# Mutating a minibinder against an HTH marR-type domain-containing protein

The target is an HTH marR-type domain-containing protein.

Target sequence: MMANTTQIALAAWESLLRAQATIAREFEYTGDWGDVLPREYAVLHALSDADDGRRITELMEDALLTQAGVSRLVARLETRGYVERRDDPDDARACRVALTARGRETYRSLGRAHARQVREVMTRALDPQAMETLRELTEALIAASPRPDPRPDPRPSHARSQRRRPT

Starting binder: MTEKEKLKARIEEAAKELVDRLAKEGKDLPLYEAYDRLMVEYLGIDDRDKYRAAKDILGLDDLFDLKDEVADVIRNARNAR

In silico complex, binder last:
């Protein structure tokens, strides 16, 4: 008996969710995160391409970070010397969170370890063509969404003054 | 002591005991694995309702925050050795 389109769509969605959850758990439990929690690494990553830093509200909208707990993650990273708060040059009432030199060095080291782990996990099951197909299929789902990627500010640090991120 | 303060003290004491025990056994568990063991074996928090209650007592927004908050306590206990 052939499954209807609804059944096919549900199965594909559940497989995507299970794959993400299974692989994320493997990264978290088997990765070498040193003195950094996996969600703290995600904050370091979100700051890695922003030399002048980002506002917490911009971090909260990053698709690779969950919305809850960003302020707590930042506070712990600040206490440990990985990030610092700076005045926002475009708004004296706001601040930005930026990597310290220690934070950037830590990010690069953990990032190399994480990249090796990602390569191992992905190549264990998929050849390069399959990985490319996976990327294309998942990007097609994102592009078709009526609310596209919610990243708070795609511009690099040389962009004009920071603006409030659109809802 | 408030319920929050009582629970924080329980977590801190349990984390110290766990870290000391792991050190004596020569084990170095990843922090999230140590978190799982702490919650179940030392605190008796082993079902969804108990995790939610702990999150609410600590004033946290979700279970991801609970995991990171408790893992941070374990990390501090490990680093204090």
């Amino acid at each position: 008996m052939m499954a209807n389109t609804t059944q096919i769509a549900l199965a594909a969605w559940e497989s995507l969710l299970r794959a993400q959850a299974t692989i994320a758990r493997e990264f978290e439990y088997t990765g070498d995160w040193g003195d950094v929690l996996p969600r703290e690494y995600a904050v370091l990553h979100a700051l890695s391409d922003a030399d002048d830093g980002r506002r917490i509200t911009e971090l909260m909208e990053d698709a690779l970070l969950t919305q809850a707990g960003v302020s707590r993650l930042v506070a712990r990273l600040e206490t440990r010397g990985y990030v610092e708060r700076r005045d926002d040059p475009d708004d004296a009432r706001a601040c930005r969170v930026a990597l310290t030199a220690r934070g950037r060095e830590t990010y690069r080291s953990l990032g190399r370890a994480h990249a090796r782990q990602v390569r191992e996990v992905m190549t264990r099951a998929l050849d390069p063509q399959a990985m490319e197909t996976l990327r294309e299929l998942t990007e097609a789902l994102i592009a078709a969404s009526p609310r596209p990627d919610p990243r708070p500010d795609p511009r690099p640090s040389h962009a004009r003054s920071q603006r409030r991120r659109p809802t | 002591m408030t319920e929050k303060e009582k629970l924080k003290a329980r977590i801190e004491e349990a984390a110290k005991e766990l870290v000391d025990r792991l050190a004596k056994e020569g084990k170095d568990l990843p922090l999230y694995e140590a978190y799982d063991r702490l919650m179940v074996e030392y605190l008796g928090i082993d079902d969804r309702d108990k995790y939610r209650a702990a999150k609410d007592i600590l004033g946290l927004d979700d279970l991801f925050d609970l995991k990171d908050e408790v893992a941070d306590v374990i990390r501090n206990a490990r680093n204090a050795r």

All structures here are computed, and every verdict on binding comes from a predicted score for the interface, not from a measurement.

## 1. p.Glu33Met/p.Glu69Ala

This mutant is far inferior to the starting design by the score, and has no reliable pose. Binder Glu33, in helix 2, only grazes target Tyr29, whereas Glu69, in helix 4, forms a salt bridge with target Arg76. Alanine cannot make that ion pair, a likely cost, though the two mutations cannot be separated.

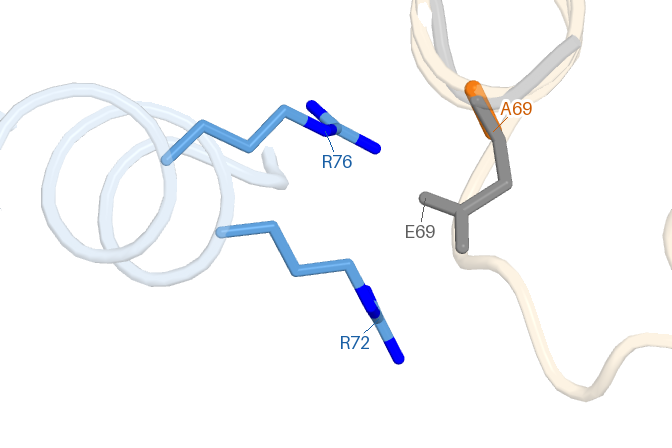
The p.Glu69Ala site with target Arg72 and Arg76, showing the old side chain in gray, the new in orange and target residues in blue. Here and below, any dashes link polar atoms that lie close in one sampled model; the text follows the consensus of the predictions, so the two can differ.

## 2. p.Asp72Glu

The score puts p.Asp72Glu far below the starting design. Binder Asp72, in helix 4, lies against target Arg76 and pairs with target Arg80. Glutamate keeps the charge but adds a methylene, and the model can no longer place the binder with confidence. Reach seems to matter here.

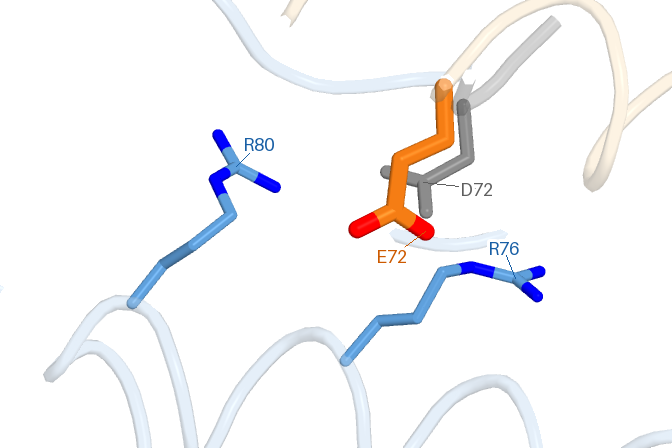
The p.Asp72Glu site with target Arg76 and Arg80.

## 3. p.Asn76Glu

With p.Asn76Glu, the binder is markedly inferior by the score. Asn76, a turn further along helix 4, hydrogen-bonds to target Arg80. An acid might be expected to suit that partner, yet no dependable pose emerges, and the contacts do not say why.

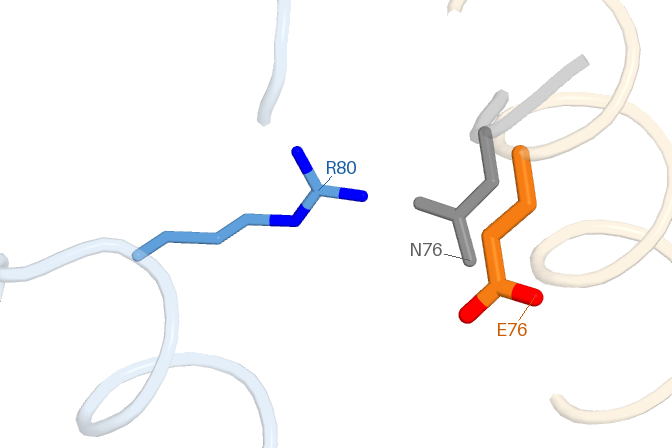
The p.Asn76Glu site with target Arg80.

## 4. p.Glu69Gln/p.Asn79Lys

This pair is much inferior by the score and leaves the docking uncertain. Glutamine keeps the shape of binder Glu69 but lacks the charge that pairs with target Arg76. Lysine replaces the helix 4 amide that hydrogen-bonds to target Asp35. Either mutation could be responsible.

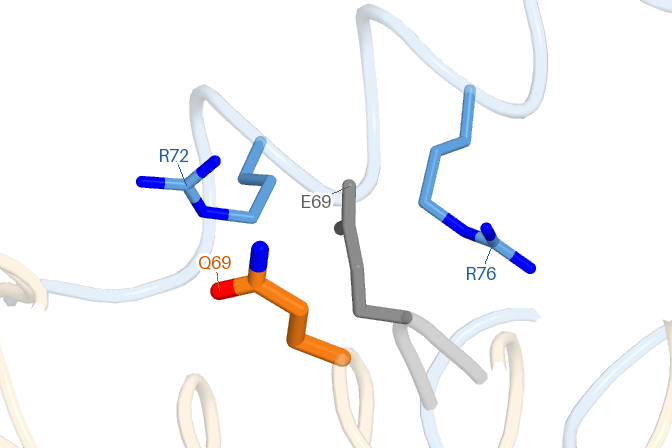
The p.Glu69Gln site with target Arg72 and Arg76.

## 5. p.Arg75Ser

By the score, p.Arg75Ser is inferior by a wide margin. Binder Arg75 reaches from helix 4 to pair with target Glu40, hydrogen-bond to the Asp35 backbone and rest against Asp35, Leu37 and Arg80. Serine is too short for this, and no trustworthy pose remains. Those contacts apparently outweigh any repulsion from target Arg76 and Arg80.

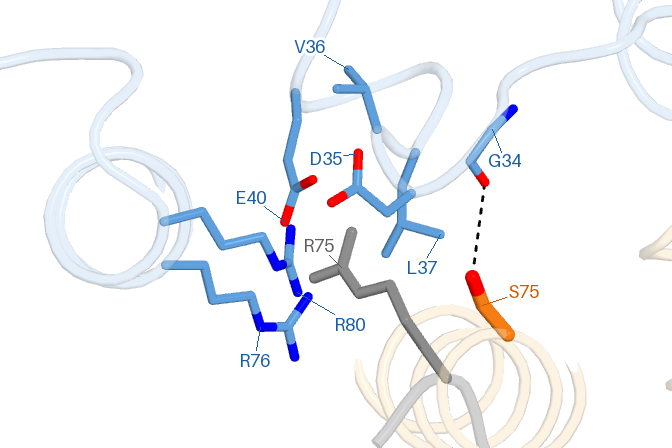
The p.Arg75Ser site with target Asp35, Leu37, Glu40, Arg76 and Arg80.

## 6. p.Glu33Gln/p.Asp62Ser

This mutant is superior by the score and becomes the working design. Binder Gln33 packs against target Tyr29 and hydrogen-bonds to its backbone; unlike a carboxylate, its amide can donate a hydrogen bond. In the binder's loop, Asp62 only brushes target Ala68, and serine finds no lasting partner.

Meanwhile, binder Asp61 and Asp65 lose their salt bridges to target Arg72, and Phe64 its backbone hydrogen bond to target Arg39. Gln33 is a plausible source of the gain, but this mutant does not isolate it.

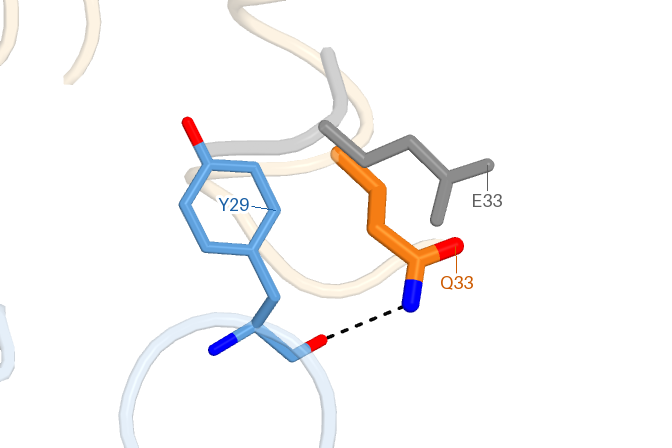
The p.Glu33Gln site with target Tyr29.

## 7. p.Phe64Ser

The score leaves p.Phe64Ser about level with the working design, which stays unchanged. Binder Phe64, in helix 4, packs against target Arg39. Serine still does, and adds a backbone hydrogen bond to Arg39 and a hydrogen bond to target Gln67.

Elsewhere, binder Leu60 meets target Arg72 and binder Asn76 bonds to target Arg80, while binder Lys67 loses its hydrogen bond to target Tyr29. The aromatic ring appears dispensable, perhaps because these changes balance out.

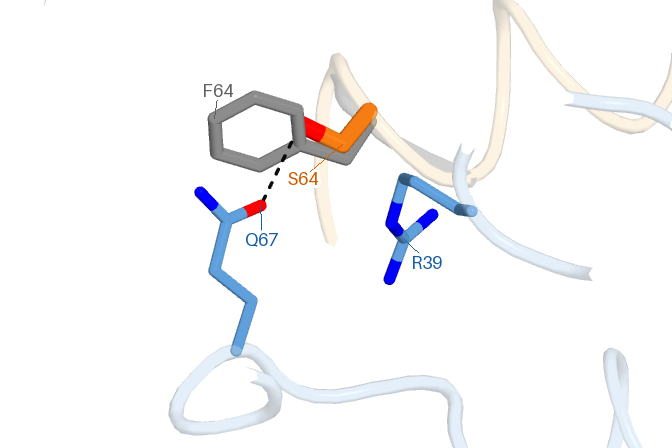
The p.Phe64Ser site with target Arg39 and Gln67, with the old binder superposed on the new pose.

## 8. p.Arg75Ser

Made now in the working design, p.Arg75Ser is far inferior by the score. The mutation removes the long, charged side chain that ties the binder to target Asp35, Leu37 and Glu40, and the pose is again unreliable. Gln33 and Ser62 evidently cannot compensate.

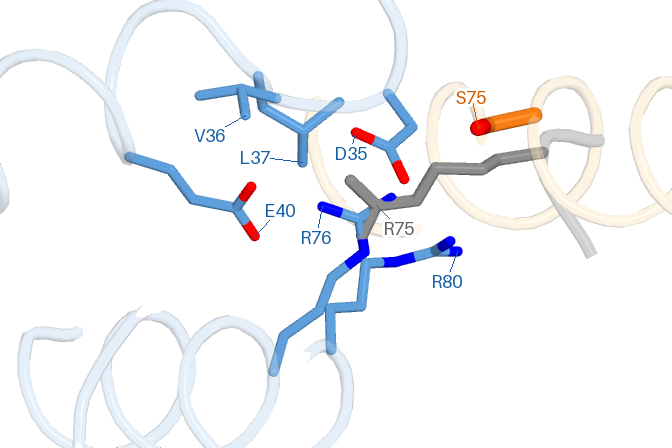
The p.Arg75Ser site with target Asp35, Val36, Leu37, Glu40, Arg76 and Arg80.

## 9. p.Gln33Leu/p.Asp65Asn

The result is greatly inferior by the score. Binder Leu33 still packs against target Tyr29 but cannot hydrogen-bond to its backbone. In helix 4, Asn65 gives up the aspartate's salt bridge to target Arg39 and merely skims Arg39, Gly69 and Arg72.

Binder Lys67 trades target Tyr29 for a salt bridge to Glu28, binder Asn76 bonds to target Arg80, and binder Asp72 approaches the like-charged target Glu40. The two polar contacts lost at the mutated sites probably cost the most, in unknown shares.

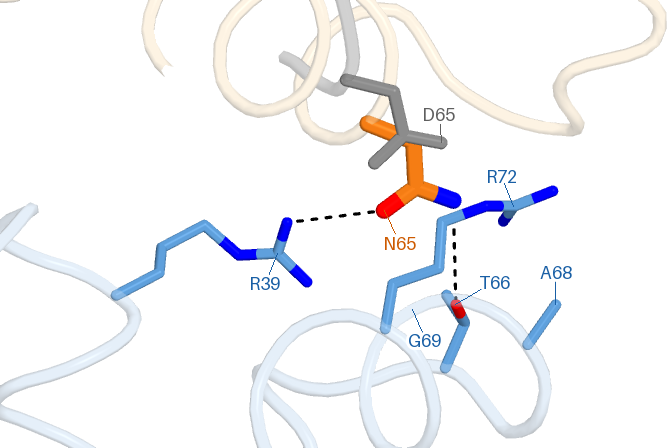
The p.Asp65Asn site with target Arg39, Thr66, Ala68, Gly69 and Arg72.

## 10. p.Gln33Glu/p.Phe64Ser

Together these mutations are inferior to the working design by the score. Binder Glu33 packs against target Tyr29 without the backbone hydrogen bond, and binder Pro30 now leans on that tyrosine too. Ser64 contacts target Arg39 and bonds to it through the backbone, but lacks the Gln67 bond seen in mutant 7. Since p.Phe64Ser alone is neutral, the loss points to the missing amide at 33.

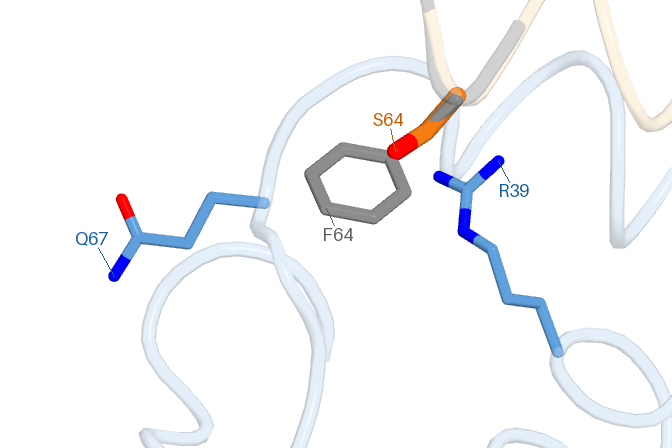
The p.Phe64Ser site with target Arg39 and Gln67.

## 11. p.Tyr51Lys

Superior by the score, p.Tyr51Lys joins Gln33 and Ser62 in the working design. Neither tyrosine nor lysine at this position in the binder's helix 3 makes a persistent contact with the target, so the contacts leave the gain unexplained.

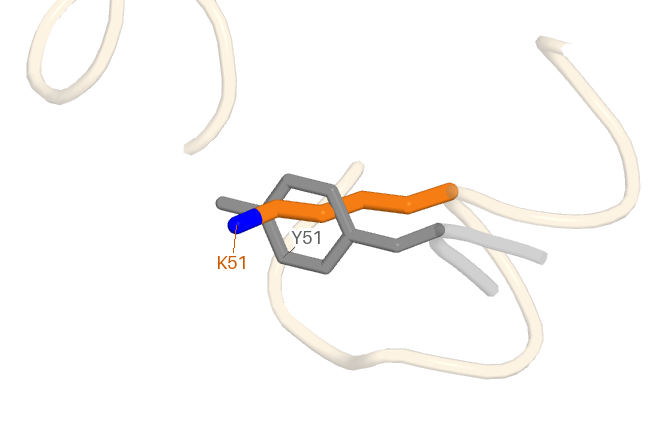
The p.Tyr51Lys site, with no target residue near enough to draw.

## 12. p.Asp72Gly

By the score, p.Asp72Gly is much inferior to the working design, and no convincing complex is predicted. Glycine removes the side chain that meets target Arg76 and Arg80, and may also loosen the binder's helix 4. Taken with p.Asp72Glu, this suggests that the site needs a short acid.

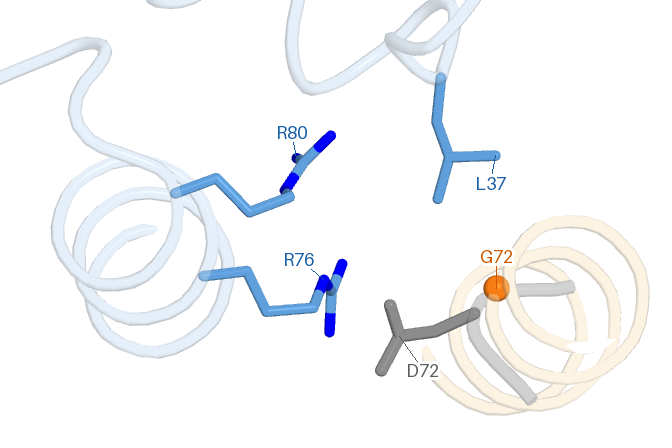
The p.Asp72Gly site with target Leu37, Arg76 and Arg80.

## 13. p.Phe64Leu/p.Glu69Lys

This double mutant is far inferior by the score, with its placement in doubt. In the working design, binder Phe64 packs against target Arg39 and Arg164 and has regained its backbone hydrogen bond to Arg39. Lysine at 69 replaces the acid that pairs with target Arg76 with a like charge. That reversal is the likelier cause, as position 64 tolerates serine, but leucine is untested alone.

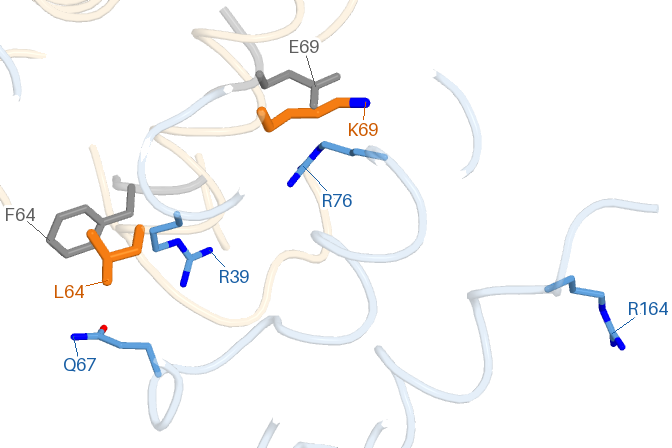
The p.Phe64Leu/p.Glu69Lys sites with target Arg39, Gln67, Arg76 and Arg164.

## 14. p.Glu17Lys

On the score, p.Glu17Lys is roughly equivalent to the working design and is not kept. Position 17, in the binder's helix 1, has no sustained contact with the target as either residue, which presumably makes the charge reversal harmless.

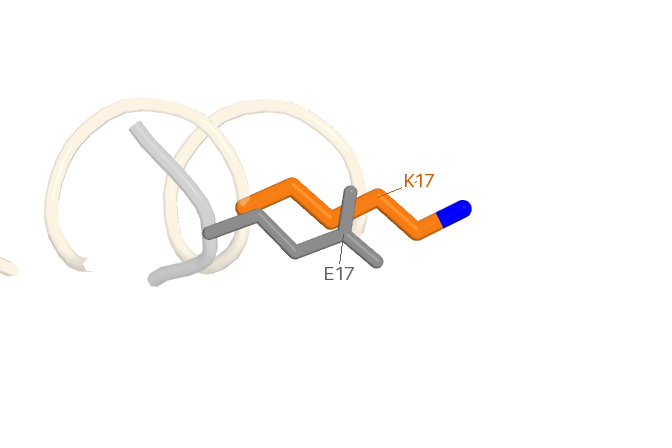
The p.Glu17Lys site, with no target residue within drawing range.

## 15. p.Pro30Asn

The p.Pro30Asn mutant proves superior by the score and is carried forward. Binder Pro30, in the loop before helix 2, scarcely reaches target Tyr29. Asparagine hydrogen-bonds to the backbone of target Glu28, Tyr29 and Gly31, where a helix gives way to a loop, and this probably underlies the gain.

Binder Phe64 also picks up target Gln67, and binder Arg78 bonds to the backbone of target Gly34, while binder Lys67 lets go of target Tyr29.

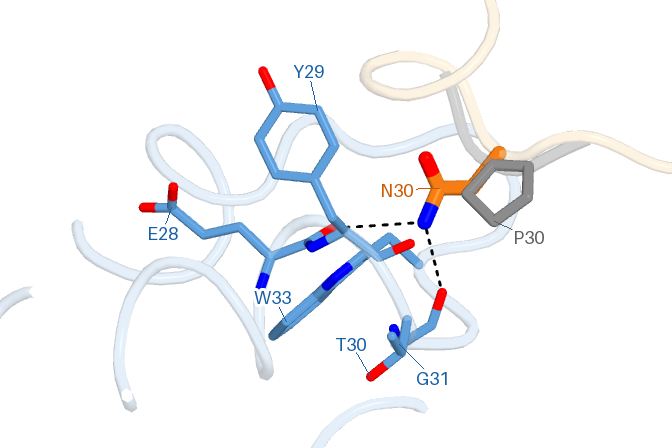
The p.Pro30Asn site with target Glu28, Tyr29, Thr30, Gly31 and Trp33.

## What the target wants

The best design carries p.Pro30Asn/p.Glu33Gln/p.Tyr51Lys/p.Asp62Ser. It is far superior to the start by the score, and its interface is predicted with confidence.

Final binder: MTEKEKLKARIEEAAKELVDRLAKEGKDLNLYQAYDRLMVEYLGIDDRDKKRAAKDILGLDSLFDLKDEVADVIRNARNAR

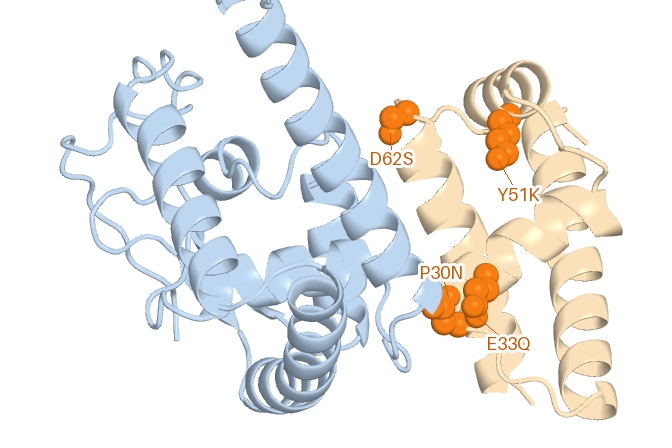
The final complex, with the target in pale blue, the binder in pale orange and side chains that differ from the start as orange spheres.

The predictions favor a row of acids on the binder's helix 4 facing the target's arginines: Asp65 and Asp68 at Arg39, and Glu69 and Asp72 at Arg76. Beyond them, binder Arg75 anchors to target Glu40 and Asp35, with binder Arg78 and Asn79 also engaging Asp35.

Around target Tyr29, they favor amides at binder positions 30 and 33 that can bond to the backbone. Binder Tyr32 and Asp36 also contact that tyrosine, Asp36 pairs with target Arg25, and binder Leu31 and Ala71 cover target Leu37, though none of these four is tested by mutation. Position 64 accepts phenylalanine or serine, and Lys51 is favored without any steady contact.

The changes to avoid, on these predictions, are shortening Arg75, lengthening or removing the Asp72 side chain, and putting glutamate at 33 or 76. Removing the negative charge at 65 or 69 also looks costly, although that evidence comes only from double mutants.